An arginine projects from a helix of the target, a DUF5615 domain-containing protein from the Terrabacteria group, and offers a positive charge beside a patch of mostly nonpolar side chains. A minibinder of 67 residues is modelled against this site. All structures and effects on binding described here come from computation, and none has been measured in a laboratory.

Target sequence: MRFLVDENTGVTVARWLREQGYEVFSVYEQARGIDDDTIIQKAFDENWILITSDKDFGEKVYRDKYPHRGVILLRLENERSANKIYILQQVLEQHKEQLADSFVVVTETQIRFARIR

Starting binder: QYSPEFGRYLRQAIRLFARQLEKLSEEKRATVAARIMQRLLENPDASNEEDDALLLEGYDEIDRAAQ

Modelled complex:
Amino acid sequence: MRFLVDENTGVTVARWLREQGYEVFSVYEQARGIDDDTIIQKAFDENWILITSDKDFGEKVYRDKYPHRGVILLRLENERSANKIYILQQVLEQHKEQLADSFVVVTETQIRFARIR
Amino acid sequence: QYSPEFGRYLRQAIRLFARQLEKLSEEKRATVAARIMQRLLENPDASNEEDDALLLEGYDEIDRAAQ
Repeated sequence: MRFLVDENTGVTVARWLREQGYEVFSVYEQARGIDDDTIIQKAFDENWILITSDKDFGEKVYRDKYPHRGVILLRLENERSANKIYILQQVLEQHKEQLADSFVVVTETQIRFARIR
Repeated sequence: QYSPEFGRYLRQAIRLFARQLEKLSEEKRATVAARIMQRLLENPDASNEEDDALLLEGYDEIDRAAQ
């Protein structure tokens, strides 16, 4: 599995995912400042599961039916990086094989697969 | 005393580093872990960006100590 981590999600998340053995593209490290349309196009073309903490970007992708290879939208009350990682660890432990091509909304209390519409 | 939310965060941060700290000798592990914890405790109100930088510094310190 390959993850594209957006700028707002942060570089510590990207580093942790690499240490778990995943291939990771970090917008913060490798392409700081690129726009949302470029990010989602890259994720689709190069087969990345997008991880984003940006509610507006995530909702745009879902609402406007952008092609994607999977999206994890983090909607956390505590946006500190160790909390993001703790939550992502739960997502990977419980749902790893279901993440590809899925739109997943994650809070501290729920992991929810959005319907394809 | 720290808020329950910050205490919970500190426990998450300790777990984050646990696997990486196992790469160190027991003496280095205790020293590096204590320094990482101290920096987090000194910054209970860190912004998300500041917090990310503190955690990155922790990773880098562990990597240097493991060399």

The binder initially meets the target mainly through helices 1 and 3. On helix 1, F6 and Y9 rest against target R80, Q12 hydrogen-bonds to target N83, and L16 covers a nonpolar spot. On helix 3, D52 hydrogen-bonds to target T12 and S81, while D60 and D63 form salt bridges with the projecting arginine, target R15. Each candidate is made from the best design so far, called the parent sequence, and compared with it.

The first candidate changes L to M at position 16, where the leucine lies against target W16 and I85. Predicted binding is improved, and M16 enters the parent sequence. The methionine keeps I85 and trades W16 for target A82. Its unbranched, flexible chain may fit this surface more easily, although contacts elsewhere also shift, with binder N48 and D51 losing hydrogen bonds.

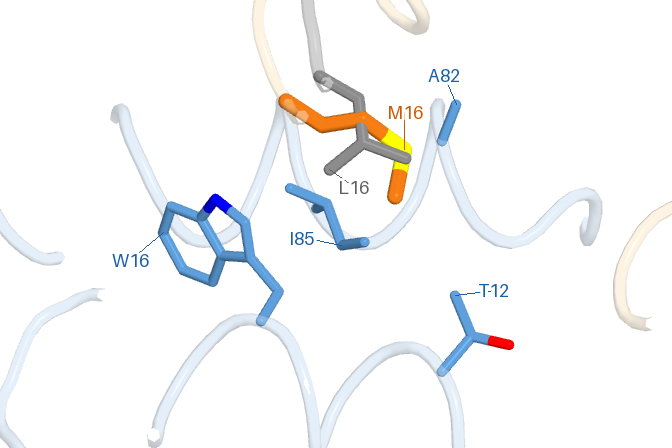
L to M at position 16 is shown near target T12, W16, A82 and I85, with the old side chain gray, the new one orange and target residues blue. These views use one predicted model apiece and draw its polar contacts as dashes; some don't hold up in repeat predictions, and the text doesn't count them.

On helix 3, binder L56 sits against target V11 and T12. Changing L to Q at position 56 leaves predicted binding essentially unchanged, and the edit is not kept. The glutamine hydrogen-bonds to target T12 and R15, which plausibly just offsets the nonpolar contact given up.

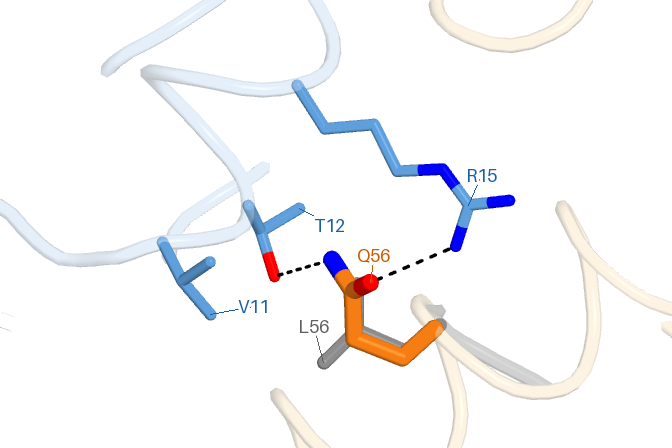
L to Q at position 56 appears beside target V11, T12 and R15.

Another edit at the same V11 and T12 contact is L to V at position 56. This candidate scores below the parent sequence. Valine only grazes target V11, T12 and R15, and binder Q20 loses its hydrogen bond to target E19. The shorter chain probably sacrifices packing without the polar compensation that glutamine offers.

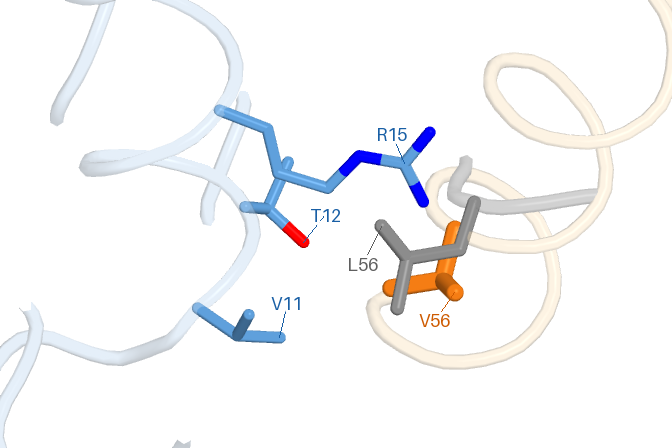
L to V at position 56 is drawn with target V11, T12 and R15.

The next candidate combines A to Q at position 13 with R to Y at position 15. The original residues only brush target A82 and Y86, respectively. The modelled interaction gets much weaker, and the binder can no longer be placed reliably. A larger residue at position 13 might crowd the target near A82, but the effects of the edits cannot be separated.

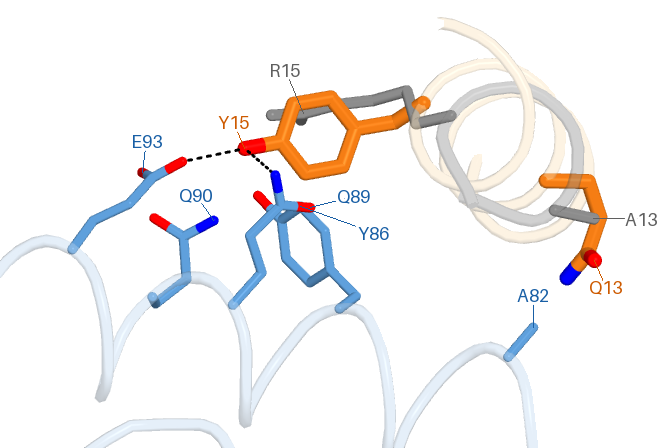
A to Q at position 13 and R to Y at position 15 are shown with target A82, Y86 and Q89.

Three edits now come together: E to D at position 5, Y to M at position 9 and M to I at position 16. Binder E5 scarcely reaches target N78, Y9 lies on target R80 and A82, and M16 meets target A82 and I85. Predicted binding is greatly reduced, with no dependable arrangement of the complex. Losing the ring at position 9 or adding a branch near the backbone at position 16 could contribute.

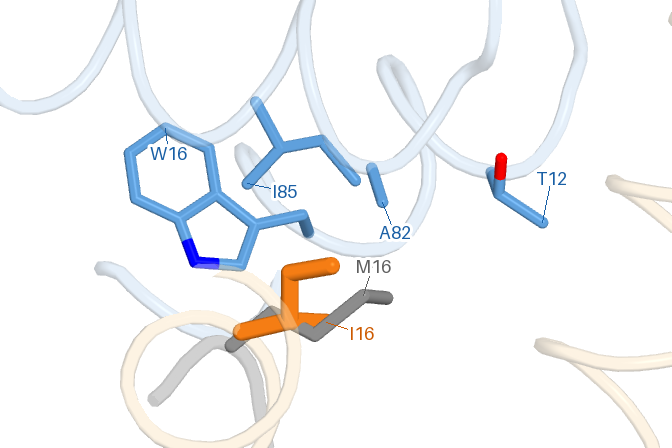
M to I at position 16 is seen among target T12, W16, A82 and I85.

M to W at position 16 is paired with D to P at position 52, altering both the contact with target A82 and I85 and the hydrogen bonds to target T12 and S81. The pair is predicted to destabilize the complex severely, and its geometry becomes uncertain. Either edit could be responsible: tryptophan is much bulkier than methionine, while proline lacks the carboxylate and tends to disrupt helices.

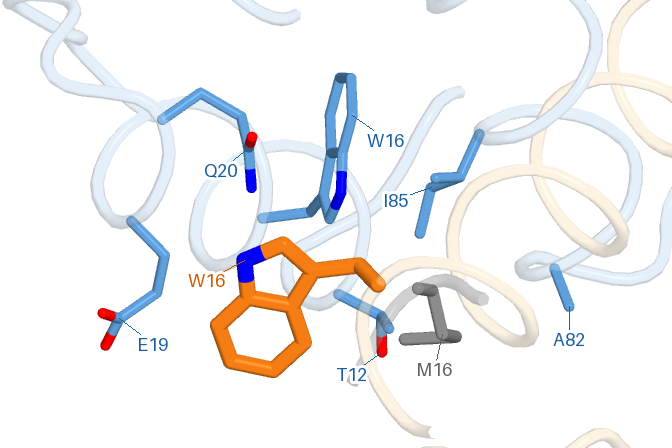
M to W at position 16 is laid onto the earlier design's pose, near target W16, A82 and I85.

Another candidate carries Y to I at position 9, A to L at position 13 and Q to E at position 20. Binder Y9 contacts target R80 and A82, A13 skims A82, and Q20 hydrogen-bonds to target E19. It scores far below the parent sequence and yields no trustworthy placement. Repulsion between the new glutamate and target E19 is one possible cause, and crowding at position 13 is another.

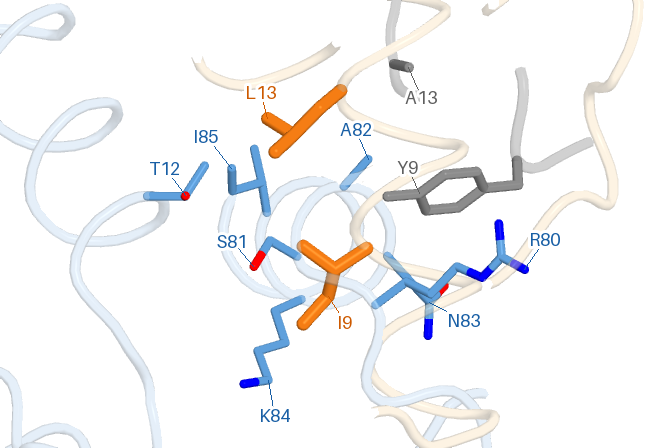
Y to I at position 9 and A to L at position 13 are overlaid on the earlier pose, by target R80, A82 and I85.

Y to H at position 9 is then combined with D to E at position 63. The tyrosine rests on target R80 and A82, and the aspartate pairs with target R15. The modelled interaction gets much stronger, so both edits join M16 in the parent sequence. H9 still lies against R80, and E63 preserves the salt bridge. Elsewhere, binder Q12 packs against target N83, and binder R19 and Q20 gain hydrogen bonds to the backbone of target Q20 and E19, respectively. A smaller ring and a longer acidic chain may let the helices settle more favorably, though neither edit can be credited alone.

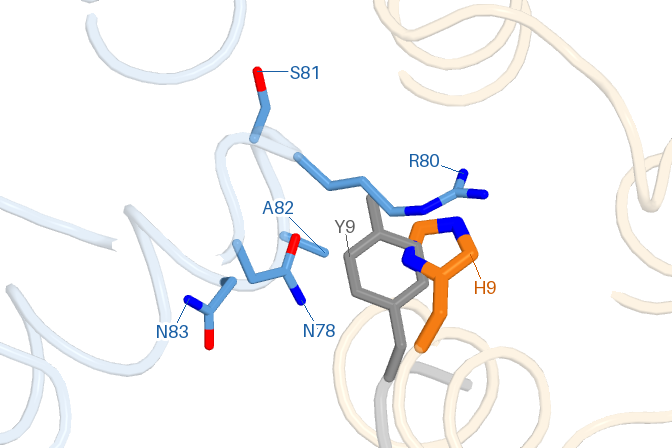
Y to H at position 9 is shown with target R80, A82 and their neighbors.

In this new background, where binder L56 touches target T12 and R15, the edit L to Q at position 56 recurs. It scores about level with the parent sequence, which retains leucine. Q56 hydrogen-bonds to both target residues, and binder D52 gains a hydrogen bond to T12. However, binder D51 loses its salt bridge to target R80, and binder Y59 loses contact with target W16 and E19. The gains and losses appear to cancel.

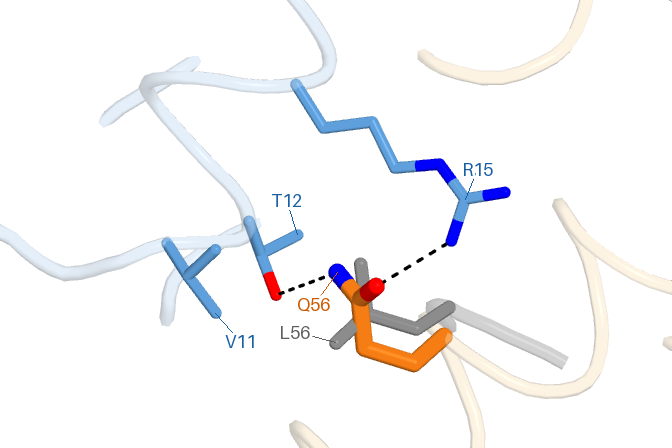
L to Q at position 56 is viewed against target V11, T12 and R15.

The following candidate has Q to M at position 12, M to Y at position 16 and Q to H at position 20. Binder Q12 nestles among target A82, N83 and Y86, M16 covers target A82 and I85, and Q20 bonds to the backbone of target E19. Predicted binding is sharply reduced, and new contacts cannot be assigned with confidence. Methionine cannot reproduce the glutamine's hydrogen bond to N83, and tyrosine may be too large for position 16.

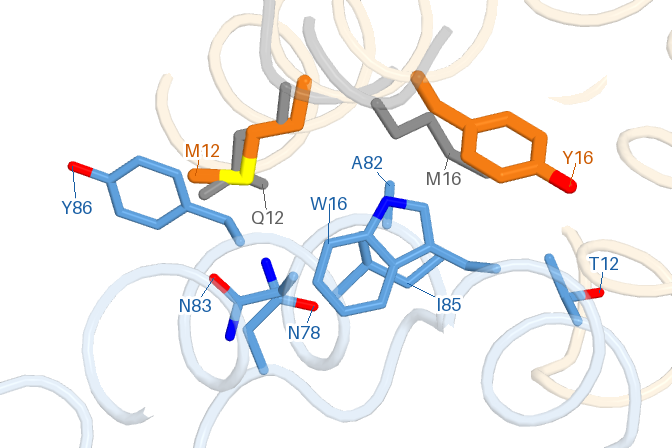
Q to M at position 12 and M to Y at position 16 appear with target A82, N83, I85 and Y86.

Q to V at position 20 and D to L at position 51 replace a hydrogen-bond partner of target E19 and a salt-bridge partner of target R80. Together they are predicted to destabilize the complex greatly, leaving no well-defined binding mode. Branched nonpolar side chains may be poor substitutes beside these charged residues.

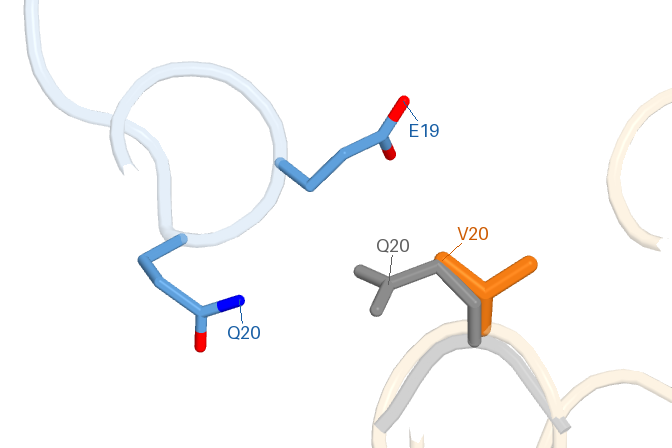
Q to V at position 20 is placed on the earlier pose, next to target E19 and Q20.

On helix 1, H to F at position 9 accompanies Q to H at position 12 and R to L at position 19. The old residues contact, in order, target R80, the patch around target N83, and target Q20. The modelled interaction gets far weaker, and the binder's position is unresolved. Disturbing the hydrogen bonds made by binder Q12 and R19 is a plausible cause.

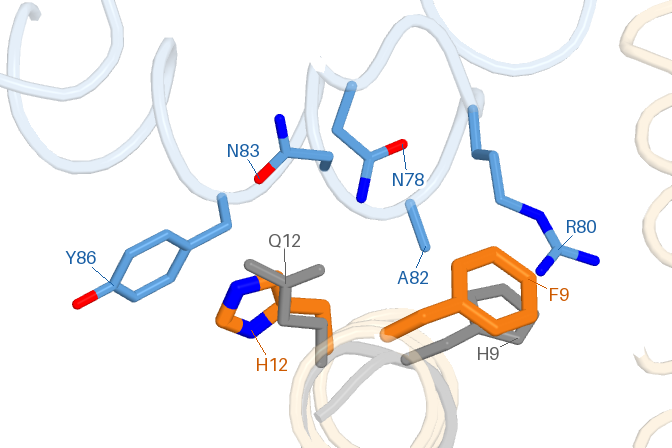
H to F at position 9 and Q to H at position 12 are drawn near target R80, A82, N83 and Y86.

Next come R to P at position 8, R to K at position 15 and D to E at position 60. Binder R8 just reaches target N83, binder R15 leans on target Y86, and binder D60 pairs with target R15. The candidate scores far below the parent sequence. E60 keeps the salt bridge, but K15 only skims Y86, P8 has no persistent contact, and binder R19 loses its hydrogen bond. Proline may distort helix 1, which would matter even at a position with little direct contact.

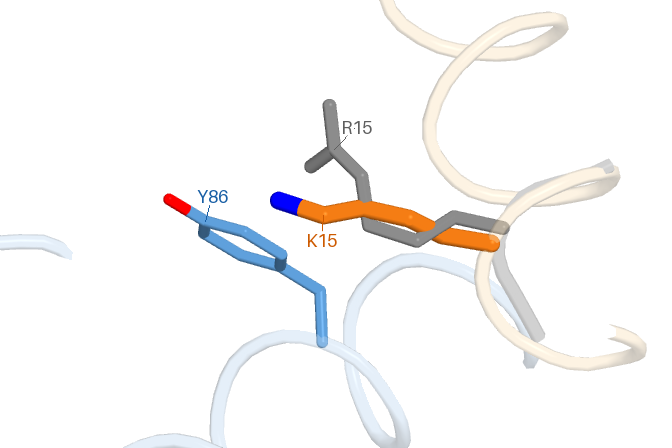
R to K at position 15 is shown beside target Y86.

A different set is R to A at position 8, L to T at position 55 and D to M at position 60. These affect a marginal contact with target N83, packing against target T12 and a salt bridge to target R15. Predicted binding is much reduced, and no reliable complex emerges. Helix 3 gives up both nonpolar surface and a complementary charge, which could explain the loss.

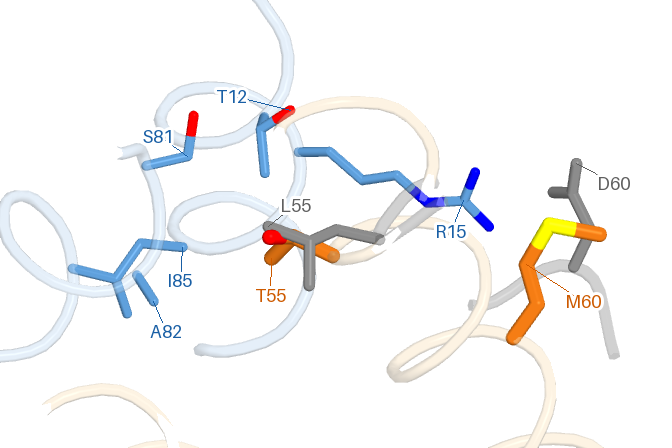
L to T at position 55 and D to M at position 60 appear with target T12, R15 and S81.

The edit P to E at position 44 falls in a binder loop that lightly touches target R80. Predicted binding is about the same, and the parent sequence stays. The glutamate is just as peripheral as the proline, suggesting that an opposite charge adds little unless it is positioned to pair.

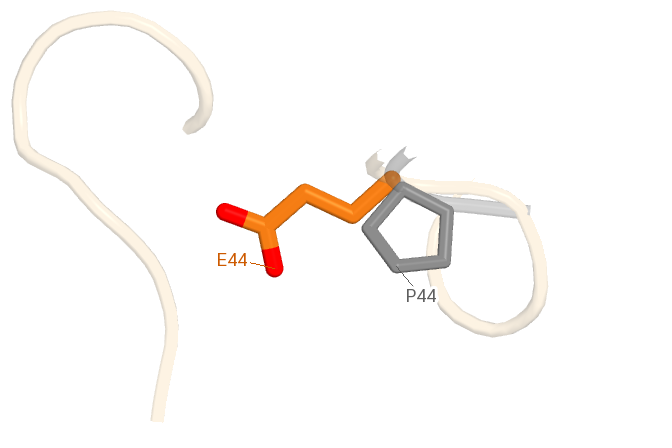
P to E at position 44 is shown, with no target residue close enough to draw.

M to F at position 16, R to L at position 19 and D to S at position 52 arrive together. Binder M16 contacts target A82 and I85, while R19 and D52 hydrogen-bond to target Q20 and S81. The combination is predicted to destabilize the complex strongly, and its contacts are uncertain. As with tryptophan and tyrosine, a ring may fit position 16 poorly, but other edits accompany each of these substitutions.

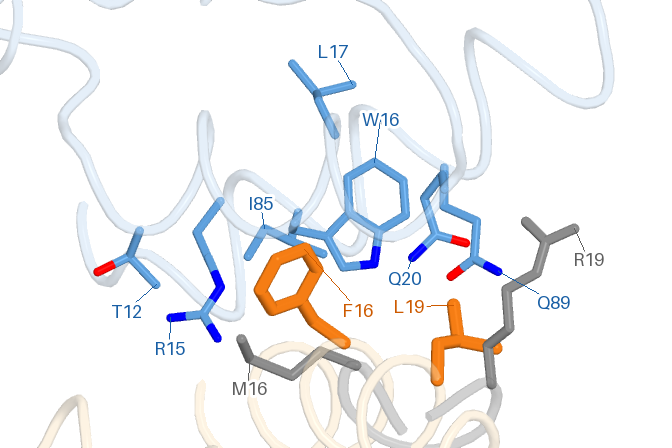
M to F at position 16 and R to L at position 19 are superimposed on the earlier pose, near target W16, Q20 and I85.

A single edit, D to Y at position 52, replaces the hydrogen-bond partner of target S81. The modelled interaction gets much weaker, with no credible placement for the binder. Here the loss belongs to one position. A small polar site that suits aspartate probably has no room for an aromatic ring.

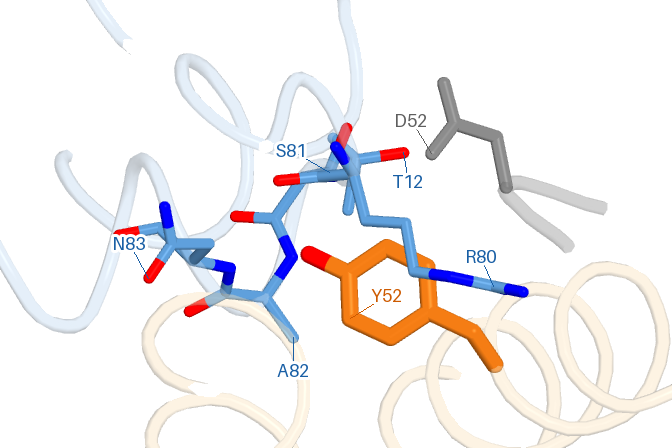
D to Y at position 52 is laid onto the earlier pose, among target T12, R80, S81 and A82.

Another candidate joins R to Q at position 15, Q to A at position 20 and L to Q at position 56. In the parent sequence these positions meet target Y86, target E19, and target T12 and R15, respectively. Predicted binding is improved, and all three edits are kept. Q15 hydrogen-bonds to target Q89, A20 rests against E19, and Q56 bonds to T12 and R15 while touching target V11. Binder K23 gains a salt bridge to target E19 and D52 a hydrogen bond to target T12, although binder R19 loses its bond to the target backbone. Since Q56 alone makes little difference, the gain probably depends on position 15, position 20 or the combination.

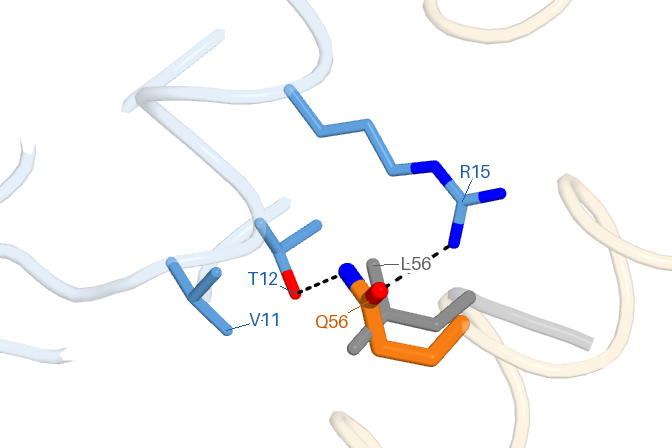
L to Q at position 56 is pictured with target V11, T12 and R15.

This candidate is the best overall. It carries H9, Q15, M16, A20, Q56 and E63, scores far above the starting binder and has a confidently predicted interface.

Final binder: QYSPEFGRHLRQAIQMFARALEKLSEEKRATVAARIMQRLLENPDASNEEDDALLQEGYDEIERAAQ

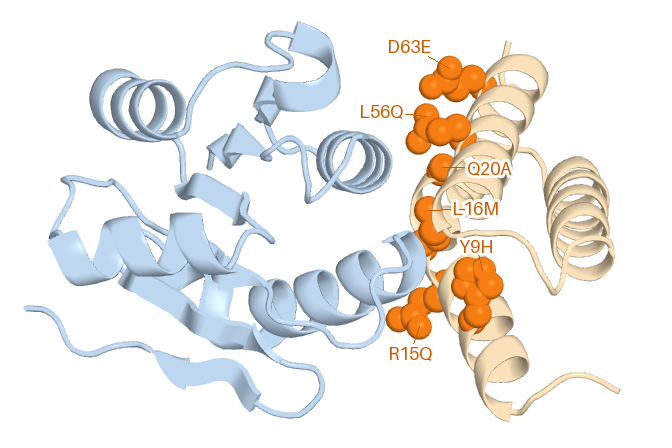
The whole final complex is shown with the target pale blue, the binder pale orange and the side chains that differ from the start as orange spheres.

Against this target, the predictions favor a helix 1 with modestly sized side chains. Flexible, nonpolar M16 covers target A82 and I85, and the amide of Q12 bonds to target N83 while the side chain packs beside target Y86. Histidine at position 9 lies on target R80, glutamine at 15 reaches target Q89, and a small residue at 20 sits with K23 against target E19. The choices at positions 9, 15 and 20 are supported only as parts of combinations.

On helix 3, the predictions favor aspartate at position 52 for target T12 and S81, nonpolar L55 against T12, and Y59 with acidic residues at 60 and 63 around target R15. Position 56 accepts leucine or glutamine. The clearest things to avoid are valine at 56 and tyrosine at 52, each predicted to weaken binding alone. Combined edits also argue, less directly, against rings at position 16, larger residues at 13, prolines within the helices, and nonpolar replacements for side chains that form salt bridges.